Student: A methionine stands out on one helix of this target, a carrier domain-containing protein from Rhodobacterales, and our nanobody gathers hydrophobic side chains around it.

The target sequence is: MTPDNRIAELKKQTAEMLEISESDLEKVNMSDITGYDSMGKINVSLIIEELFEYEIDFDTLDSAEKFSDICNIIVAKG

The starting nanobody is: QVQLQESGGGLVQAGGSLRLSCAASGRTISRYALGWFRQAPGKEREFVATILRNDGNAYYTDSVKGRFTISRDNAKNTVYLQMNSLKPDDTAVYYCAAFRGLGPRSSDYDPEVYWGQGTQVTVSS

Backbone model:
């Protein structure tokens, strides 16, 4: 899977897990998403690890304000 | 399916220690993120600690940092919570959890999160 396809897949799976549209995931603050509690963050970290073979630091994930911030962290690693 | 069973709870005086264990059966837990949650009477269940799949990437809620240590033993299919310097505020039922989270979501027969039955920890002053 290409890097662009992996980012698209991350968005798709994250939106599904959080039970929101991909459009809303891109627009809202992560803290405003009901499902993005400690459990949601654990699940997002697992999606990231599966798609990118990258175990995101949980404190870093916890501090991200927007979904795009999470994507930027992953891209900066690569 | 994964079945989780906690043990090691009990009554302990403040300042004491307990080690909780959570034995998994049905599947190996090596591919799961693991966690401990707790629920005190009249309160919502709260996050305590998690450990991710491949290394010691562990995270703790602020109130337990430096006192609790989560660990995993994939060969024994078990996750642990070492609890030191216990305080009365740590009194709760402790639940272990296993998070599947990999790949496309399957049907209701393989849920995203598996929970144990819980073990009571009571810390007297």
């Amino acid at each position: 899977m290409t890097p662009d396809n992996r980012i698209a897949e991350l968005k798709k799976q994250t939106a599904e897990m959080l039970e929101i549209s991909e459009s809303d995931l891109e627009k809202v603050n992560m803290s405003d998403i009901t499902g993005y509690d400690s459990m949601g963050k654990i699940n997002v970290s697992l999606i990231i690890e599966e798609l990118f073979e990258y175990e995101i630091d949980f404190d870093t994930l916890d501090s991200a304000e927007k979904f795009s911030d999470i994507c930027n962290i992953i891209v900066a690693k690569g | 399916q994964v079945q989780l069973q906690e043990s090691g709870g009990g009554l302990v005086q403040a300042g004491g220690s307990l080690r909780l264990s959570c034995a998994a059966s049905g599947r190996t837990i090596s591919r799961y993120a693991l966690g401990w949650f707790r629920q005190a009477p009249g309160k919502e269940r709260e996050f305590v600690a998690t450990i991710l799949r491949n290394d010691g990437n562990a995270y703790y809620t602020d109130s337990v940092k430096g006192r609790f240590t989560i660990s995993r033993d994939n060969a024994k299919n078990t996750v642990y919570l070492q609890m030191n310097s216990l305080k009365p505020d740590d009194t709760a039922v402790y639940y272990c959890a296993a998070f599947r989270g990999l790949g496309p979501r399957s049907s209701d027969y393989d849920p995203e999160v598996y929970w144990g039955q819980g073990t009571q920890v009571t810390v007297s002053s």

Tutor: That is target Met39, met by binder Phe37, Phe99, Val113 and Trp115, numbering sequentially along each chain. The site continues past target Ile42 and Leu46 to the acidic Glu49, Glu50 and Glu55. All structures here are models, and every binding effect is predicted from them, not measured.

Student: Would L52M/N54R hurt the binder's grip on the target?

Tutor: No, it is predicted to improve it. In CDR2, Met52 keeps leucine's contact with target Glu55 and also reaches Leu46. Asn54 only grazed target Glu55, whereas Arg54 lies along Glu49 and Glu53, with backbone hydrogen bonds to both. Binder Arg53 gains a salt bridge to target Glu50, though Asn57 and Tyr59 each lose a hydrogen bond. Positive charge plausibly suits this acidic patch, but the two changes share the credit. Both carry forward.

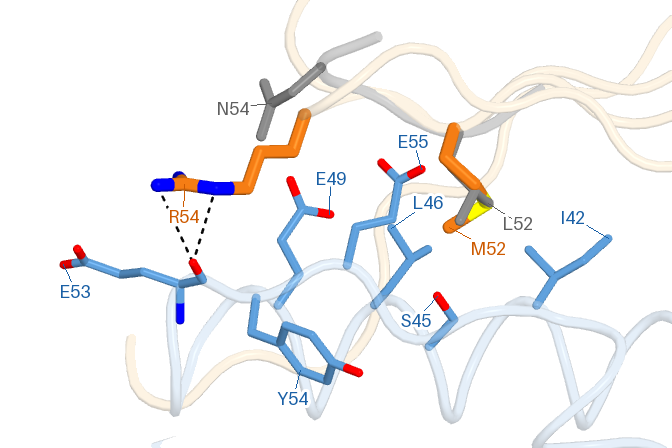
L52M/N54R near target Leu46, Glu49, Glu53 and Glu55, with old side chains gray, new ones orange and target residues blue. In every panel, a dashed line is a polar contact in that particular model; some don't hold up in repeat predictions, and the text doesn't count them.

Student: Could M52Y/G103I boost binding?

Tutor: No, the predicted binding falls sharply. Tyr52 touches target Leu46 but loses Glu55. In CDR3, Gly103 only skimmed target Gln13 and Glu50, while Ile103 meets Met39, Ile42 and Asn43. The nanobody sits in a different pose, perhaps to accommodate the added bulk.

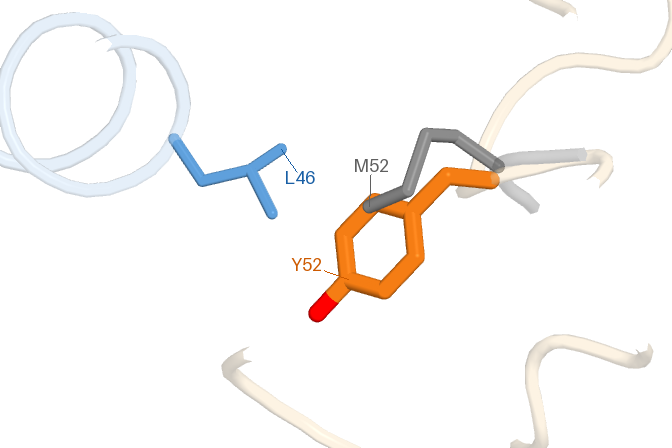
M52Y beside target Leu46, with the old binder laid onto the new pose.

Student: Does D55E weaken the interaction?

Tutor: No, the modelled interaction tightens, and we keep the change. Like the aspartate before it, binder Glu55 rests against target Glu55 and makes a backbone hydrogen bond to it, while binder Arg54 loses its backbone bond to target Glu49. The longer side chain might let the like charges avoid each other, but the contacts don't explain the gain.

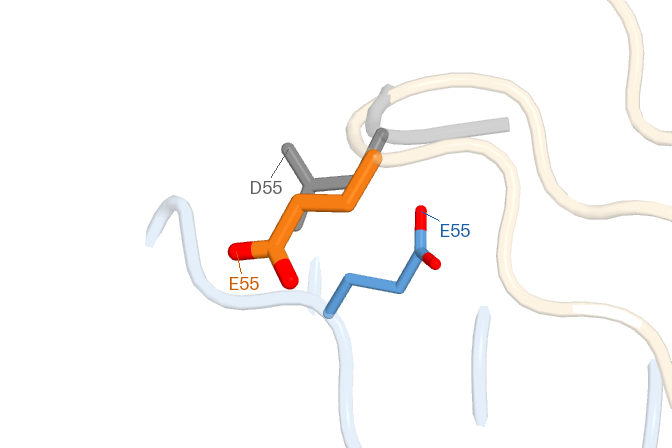
D55E beside target Glu55.

Student: Would G103L be considered an affinity-maturing change?

Tutor: No, it erodes predicted affinity. Unlike glycine, Leu103 reaches target Met39, Ile42, Asn43 and Leu46. But the pose shifts, separating binder Ala33 from target Leu46, Phe37 from Met39 and Phe47 from Ser38. As with isoleucine, a bulky side chain here seems to win its contacts by unseating the binder.

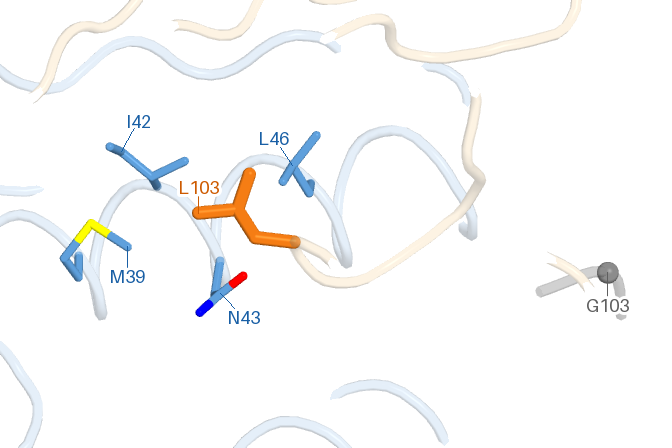
G103L among target Met39, Ile42, Asn43 and Leu46, with the old binder laid onto the new pose.

Student: Would E55T/R105I hurt the grip?

Tutor: Yes, it should weaken binding greatly. Thr55 hydrogen-bonds to target Glu55, and Ile105 drops the contact that CDR3's Arg105 had with target Lys12. Two like-charge pairings disappear, which sounds helpful, but binder Arg54 loses its hold on target Glu53, Tyr54 and Glu55. That may be the cost, though either change could be responsible.

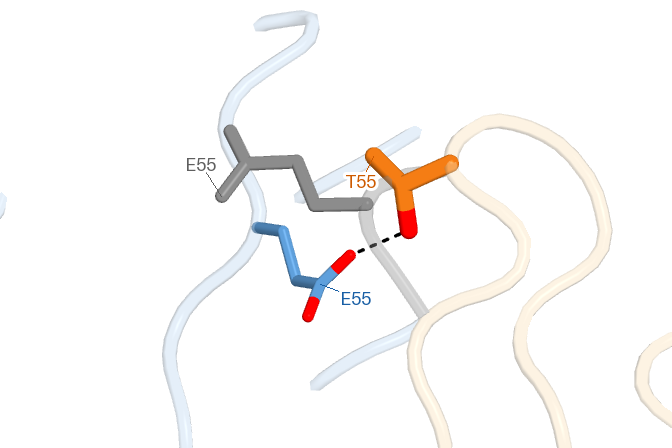
E55T beside target Glu55.

Student: Could R54K/F99Y strengthen binding?

Tutor: No, it likely reduces binding in the model. Arg54 spans target Glu49, Glu53, Tyr54 and Glu55. Lys54 keeps the charge but loses Glu53, Tyr54 and the Glu49 salt bridge. In CDR3, Phe99 sits against target Met39 and Ile42, whereas Tyr99 merely brushes Met39 and Leu46. Its hydroxyl may be unwelcome on that greasy surface.

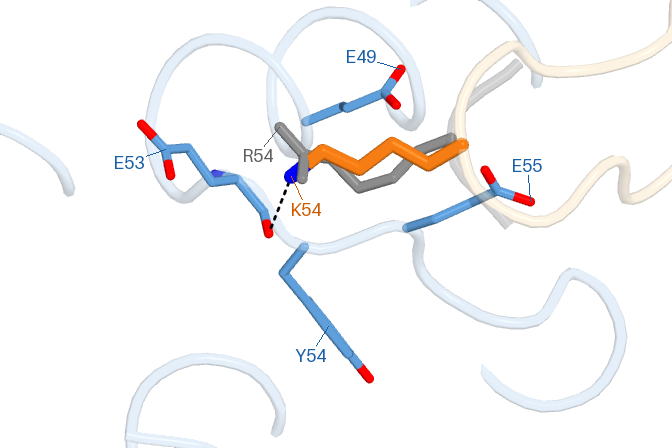
R54K with target Glu49, Glu53, Tyr54 and Glu55.

Student: Does G101F weaken the interaction?

Tutor: Yes, the computed interaction weakens. Gly101 in CDR3 hardly meets target Leu46, and phenylalanine covers both Leu46 and Ile47. However, binder Leu102 loses target Met17 and Ile47, and Arg54 no longer lies against Glu49. The ring appears to displace its neighbour.

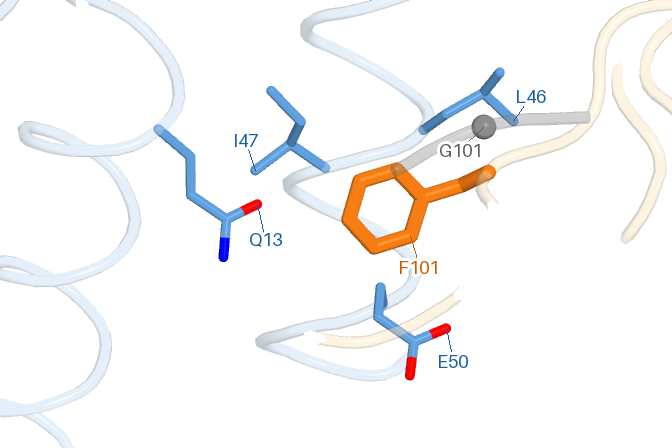
G101F near target Gln13, Leu46, Ile47 and Glu50.

Student: Would G56E mature the affinity?

Tutor: No, predicted affinity declines. Gly56 in CDR2 lightly touches target Glu55, and the glutamate finds no lasting partner. The binder's arginines rearrange: Arg54 gains salt bridges to target Glu55 and Asp57 but slips off Glu49, while Arg53 loses Leu46 and its bridge to Glu50. That seems a poor exchange.

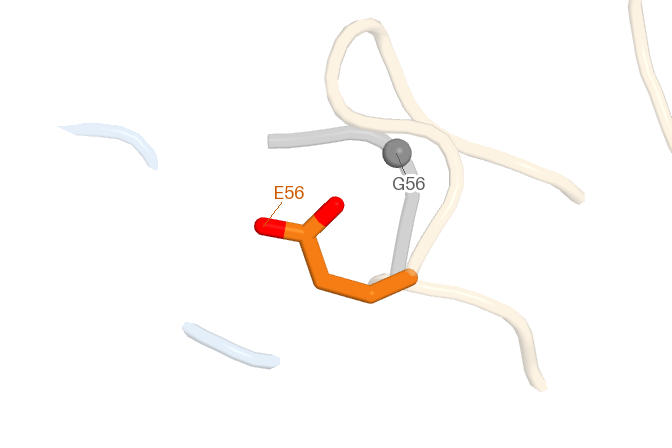
G56E, with the old binder laid onto the new pose and no target residue close enough to draw.

Student: Would A33M/G101E hurt the binder's grip?

Tutor: Yes, the predicted loss is large, and the model cannot place the binder with confidence. Ala33 in CDR1 sat against target Leu46, with Gly101 close by. Methionine could crowd that spot, and glutamate brings negative charge toward an acidic surface, but without a reliable pose these remain guesses.

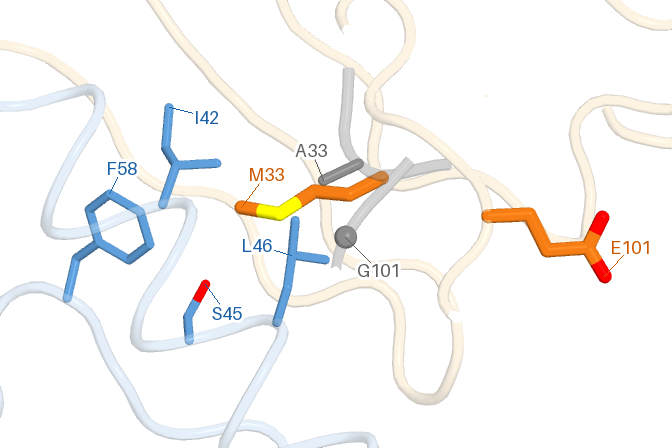
A33M/G101E with target Ile42, Ser45, Leu46 and Phe58.

Student: Could F99H/L102I boost binding?

Tutor: No, binding is expected to drop steeply. His99 still touches target Met39 and Ile42, and Ile102 keeps Met17 and Ile47 while adding Asn43. Binder Arg54 loses target Tyr54, but the contacts hardly account for such a fall. Polar histidine may be a poor partner for hydrophobic residues.

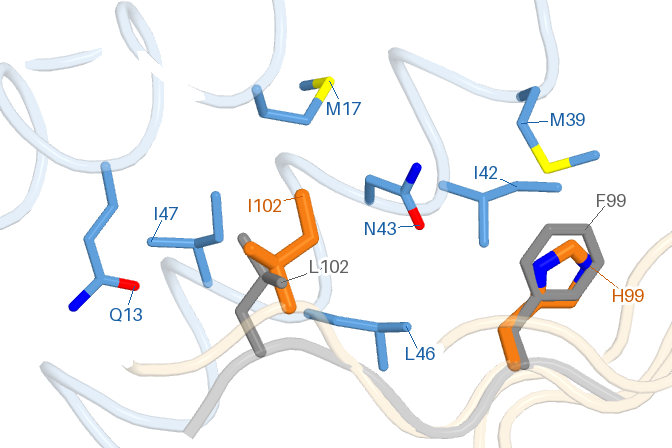
F99H/L102I among target Met17, Met39, Ile42, Asn43 and Ile47.

Student: Does F99G weaken the interaction?

Tutor: Yes, severely in the prediction, and no dependable pose emerges. Glycine removes the ring that covered target Met39 and Ile42, and also loosens the backbone. This change comes alone, so it points directly to Phe99 as an anchor.

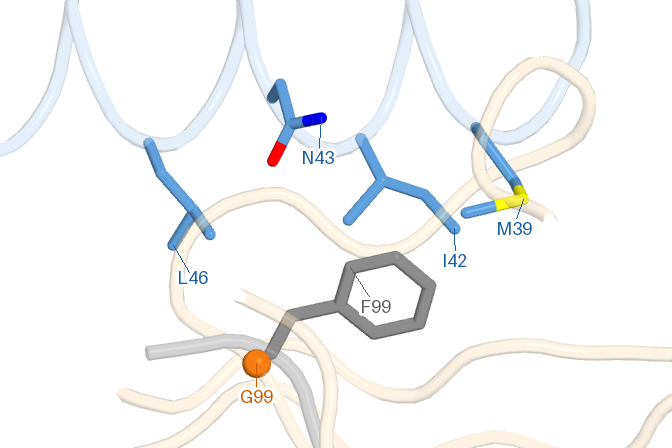
F99G near target Met39, Ile42, Asn43 and Leu46, with the variant laid onto the earlier design's pose.

Student: Would L102F/R105K count as affinity-maturing?

Tutor: No, predicted affinity stays about flat, so the best design so far stands. Phe102 keeps target Ile47 but loses Met17, and Lys105 lacks arginine's contact with target Lys12. Neither lost contact looks essential, although opposing effects could be cancelling.

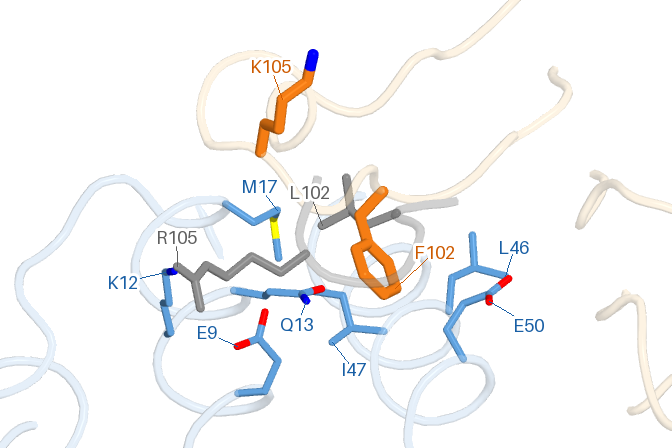
L102F/R105K near target Lys12, Met17 and Ile47.

Student: Would F99M hurt the grip?

Tutor: Yes, modelled binding becomes much weaker. Met99 loses target Met39 and only skims Ile42 and Leu46. Binder Ala33 and Arg53 also come away from Leu46, and Leu102 from Met17. Hydrophobicity alone is apparently not enough. A flat, rigid, nonpolar ring would explain why phenylalanine fares better than all the variants so far.

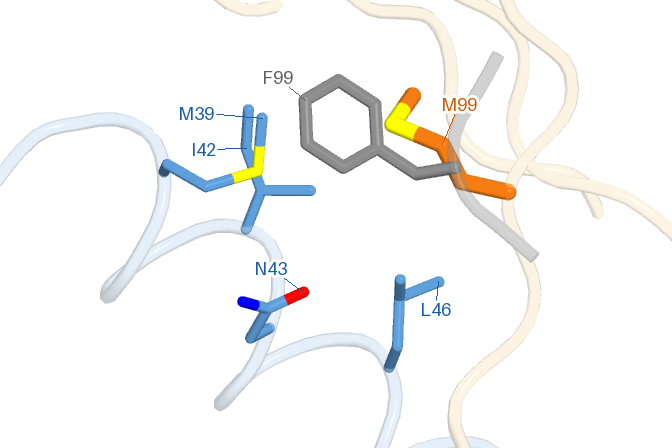
F99M near target Met39, Ile42, Asn43 and Leu46.

Student: Could Y59I improve binding?

Tutor: No, it is predicted to reduce binding substantially. Tyr59 in CDR2 leans on target Phe58, and so does isoleucine, while binder Met52 gains target Ser45. The contacts don't explain the loss, though two aromatic rings may fit together better than a ring and a branched chain.

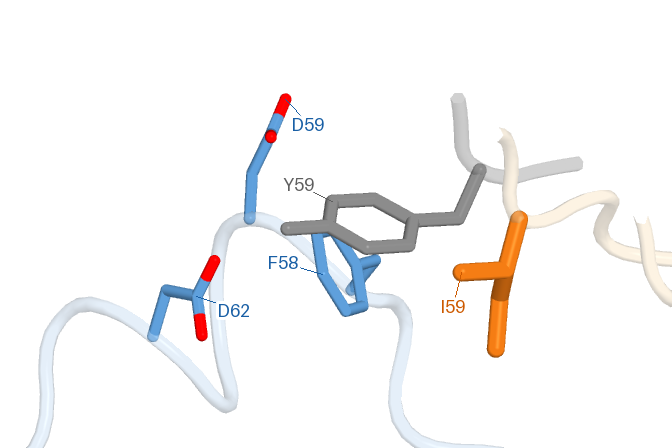
Y59I with target Phe58, Asp59 and Asp62.

Student: Does G101D weaken the interaction?

Tutor: Yes, markedly in the model. Where glycine grazed target Leu46, aspartate puts a negative charge near Glu50. Binder Leu102 loses target Met17, and Arg54 loses Tyr54. Repulsion probably contributes, but uncharged phenylalanine also fared worse here, so the loop may need glycine's small size or flexibility.

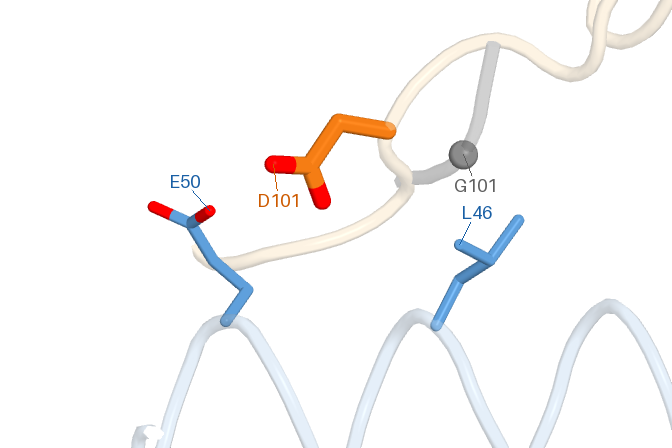
G101D near target Leu46 and Glu50.

Student: Would Y59K be an affinity-maturing change?

Tutor: No, it badly erodes predicted affinity. Lys59 still touches target Phe58 and adds salt bridges to Asp59 and Asp62. Yet binder Met52 loses target Glu55, Arg53 loses Leu46 and Arg54 loses Tyr54. Together with the isoleucine result, this suggests that tyrosine's ring helps seat CDR2 in a way that salt bridges cannot replace.

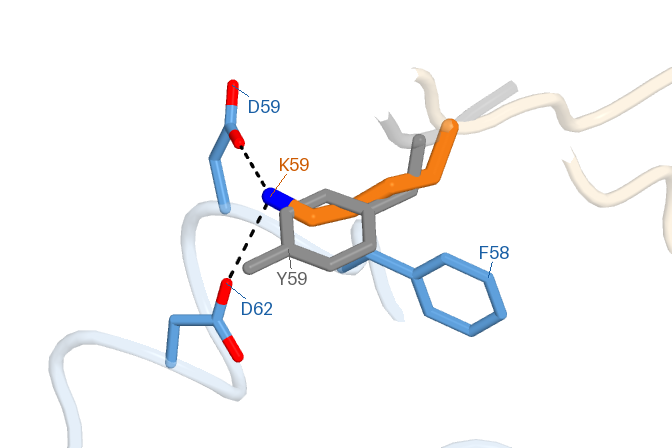
Y59K with target Phe58, Asp59 and Asp62.

Student: Would R54K/V113S hurt the binder's grip?

Tutor: Yes, it should weaken binding considerably. Of arginine's partners, Lys54 retains only target Glu49, without the salt bridge. In CDR3, Ser113 gives up valine's contact with target Met39. Both lysine variants cover less of the acidic patch, but each has a second change, so lysine's own cost is uncertain.

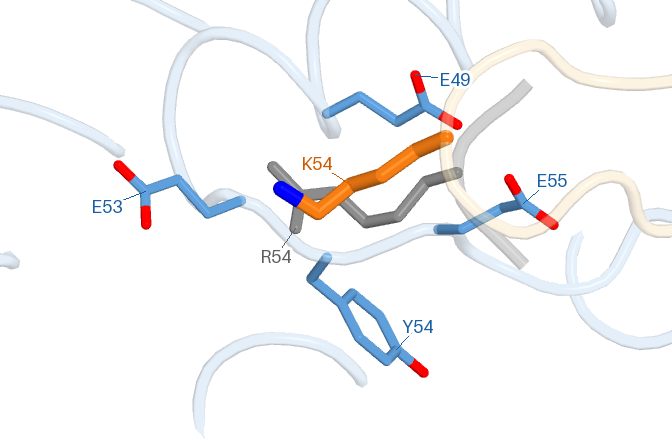
R54K with target Glu49, Glu53, Tyr54 and Glu55.

Student: Could M52F/N57T boost binding?

Tutor: No, computed binding is far weaker. Phe52 adds target Ser45 and Glu49 to methionine's contacts, and Thr57 in CDR2 preserves asparagine's hydrogen bonds to target Glu55. But the pose shifts, binder Leu102 leaves target Met17 and Ile47, and Arg54 leaves Tyr54. Both designs with a ring at binder position 52 have moved, hinting at limited room, though neither isolates that change.

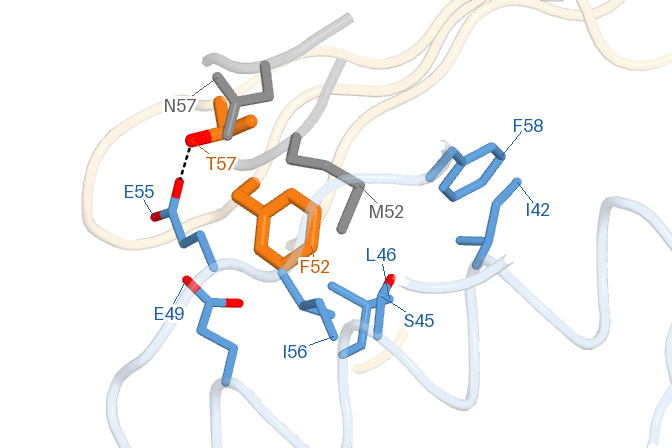
M52F/N57T near target Ser45, Leu46, Glu49 and Glu55.

Student: Does T50V/L102V weaken the interaction?

Tutor: No, the predicted interaction tightens, and both changes are kept. In CDR2, Val50 replaces threonine's hydroxyl with a methyl, holding target Ile42 but losing Phe58. The shorter Val102 keeps target Ile47 and lets go of Met17, and binder Arg54 loses its backbone bond to target Glu55. With contacts only lost, the reason is unclear. A fully nonpolar neighbour may suit Ile42, but neither change can be credited alone.

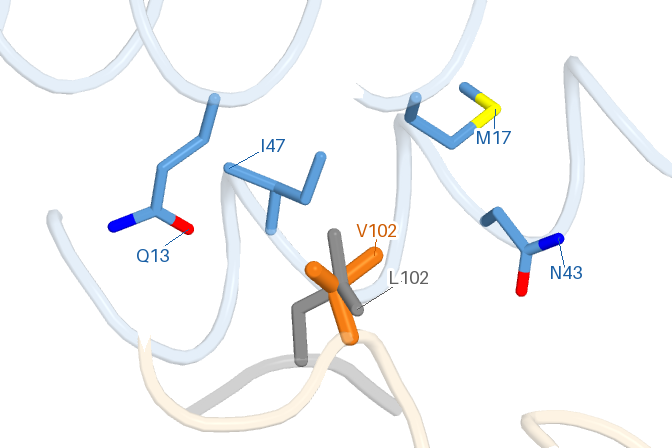
L102V near target Gln13, Met17, Asn43 and Ile47.

Student: Which design comes out best overall?

Tutor: The one from that round, carrying T50V/L52M/N54R/D55E/L102V. It is predicted to bind far better than the starting nanobody, with moderate confidence in the modelled interface.

Its sequence is: QVQLQESGGGLVQAGGSLRLSCAASGRTISRYALGWFRQAPGKEREFVAVIMRREGNAYYTDSVKGRFTISRDNAKNTVYLQMNSLKPDDTAVYYCAAFRGVGPRSSDYDPEVYWGQGTQVTVSS

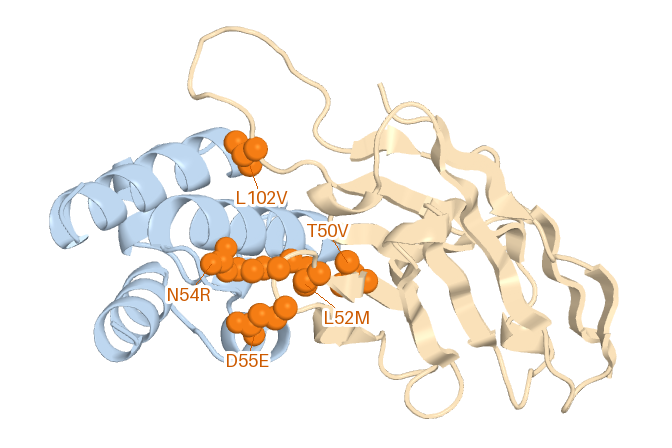
The whole final complex, with the target pale blue, the binder pale orange and side chains that differ from the start as orange spheres.

Student: So what does this target want from a binder?

Tutor: The predictions favor nonpolar cover for its hydrophobic helix. Binder Phe99 is the clearest anchor, against target Met39 and Ile42, with Phe37, Val113 and Trp115 around Met39, and Phe47 and Val50 at Ile42. Small Ala33 and flexible Met52 meet target Leu46, and Val102 meets Ile47.

For the acidic edge, they favor arginine at binder positions 53 and 54, facing target Glu49, Glu50 and Glu53. Binder position 55 does better as glutamate than aspartate, Asn57 hydrogen-bonds to target Glu55, and Tyr59 supplies a ring beside target Phe58.

They disfavor replacing binder Phe99 or Tyr59, putting bulk in place of Gly101 or Gly103, and adding acids at positions 56 or 101. More tentatively, they disfavor rings at 52 and lysine at 54. In these models, extra contacts and salt bridges repeatedly fail to pay when they disturb the packing already in place.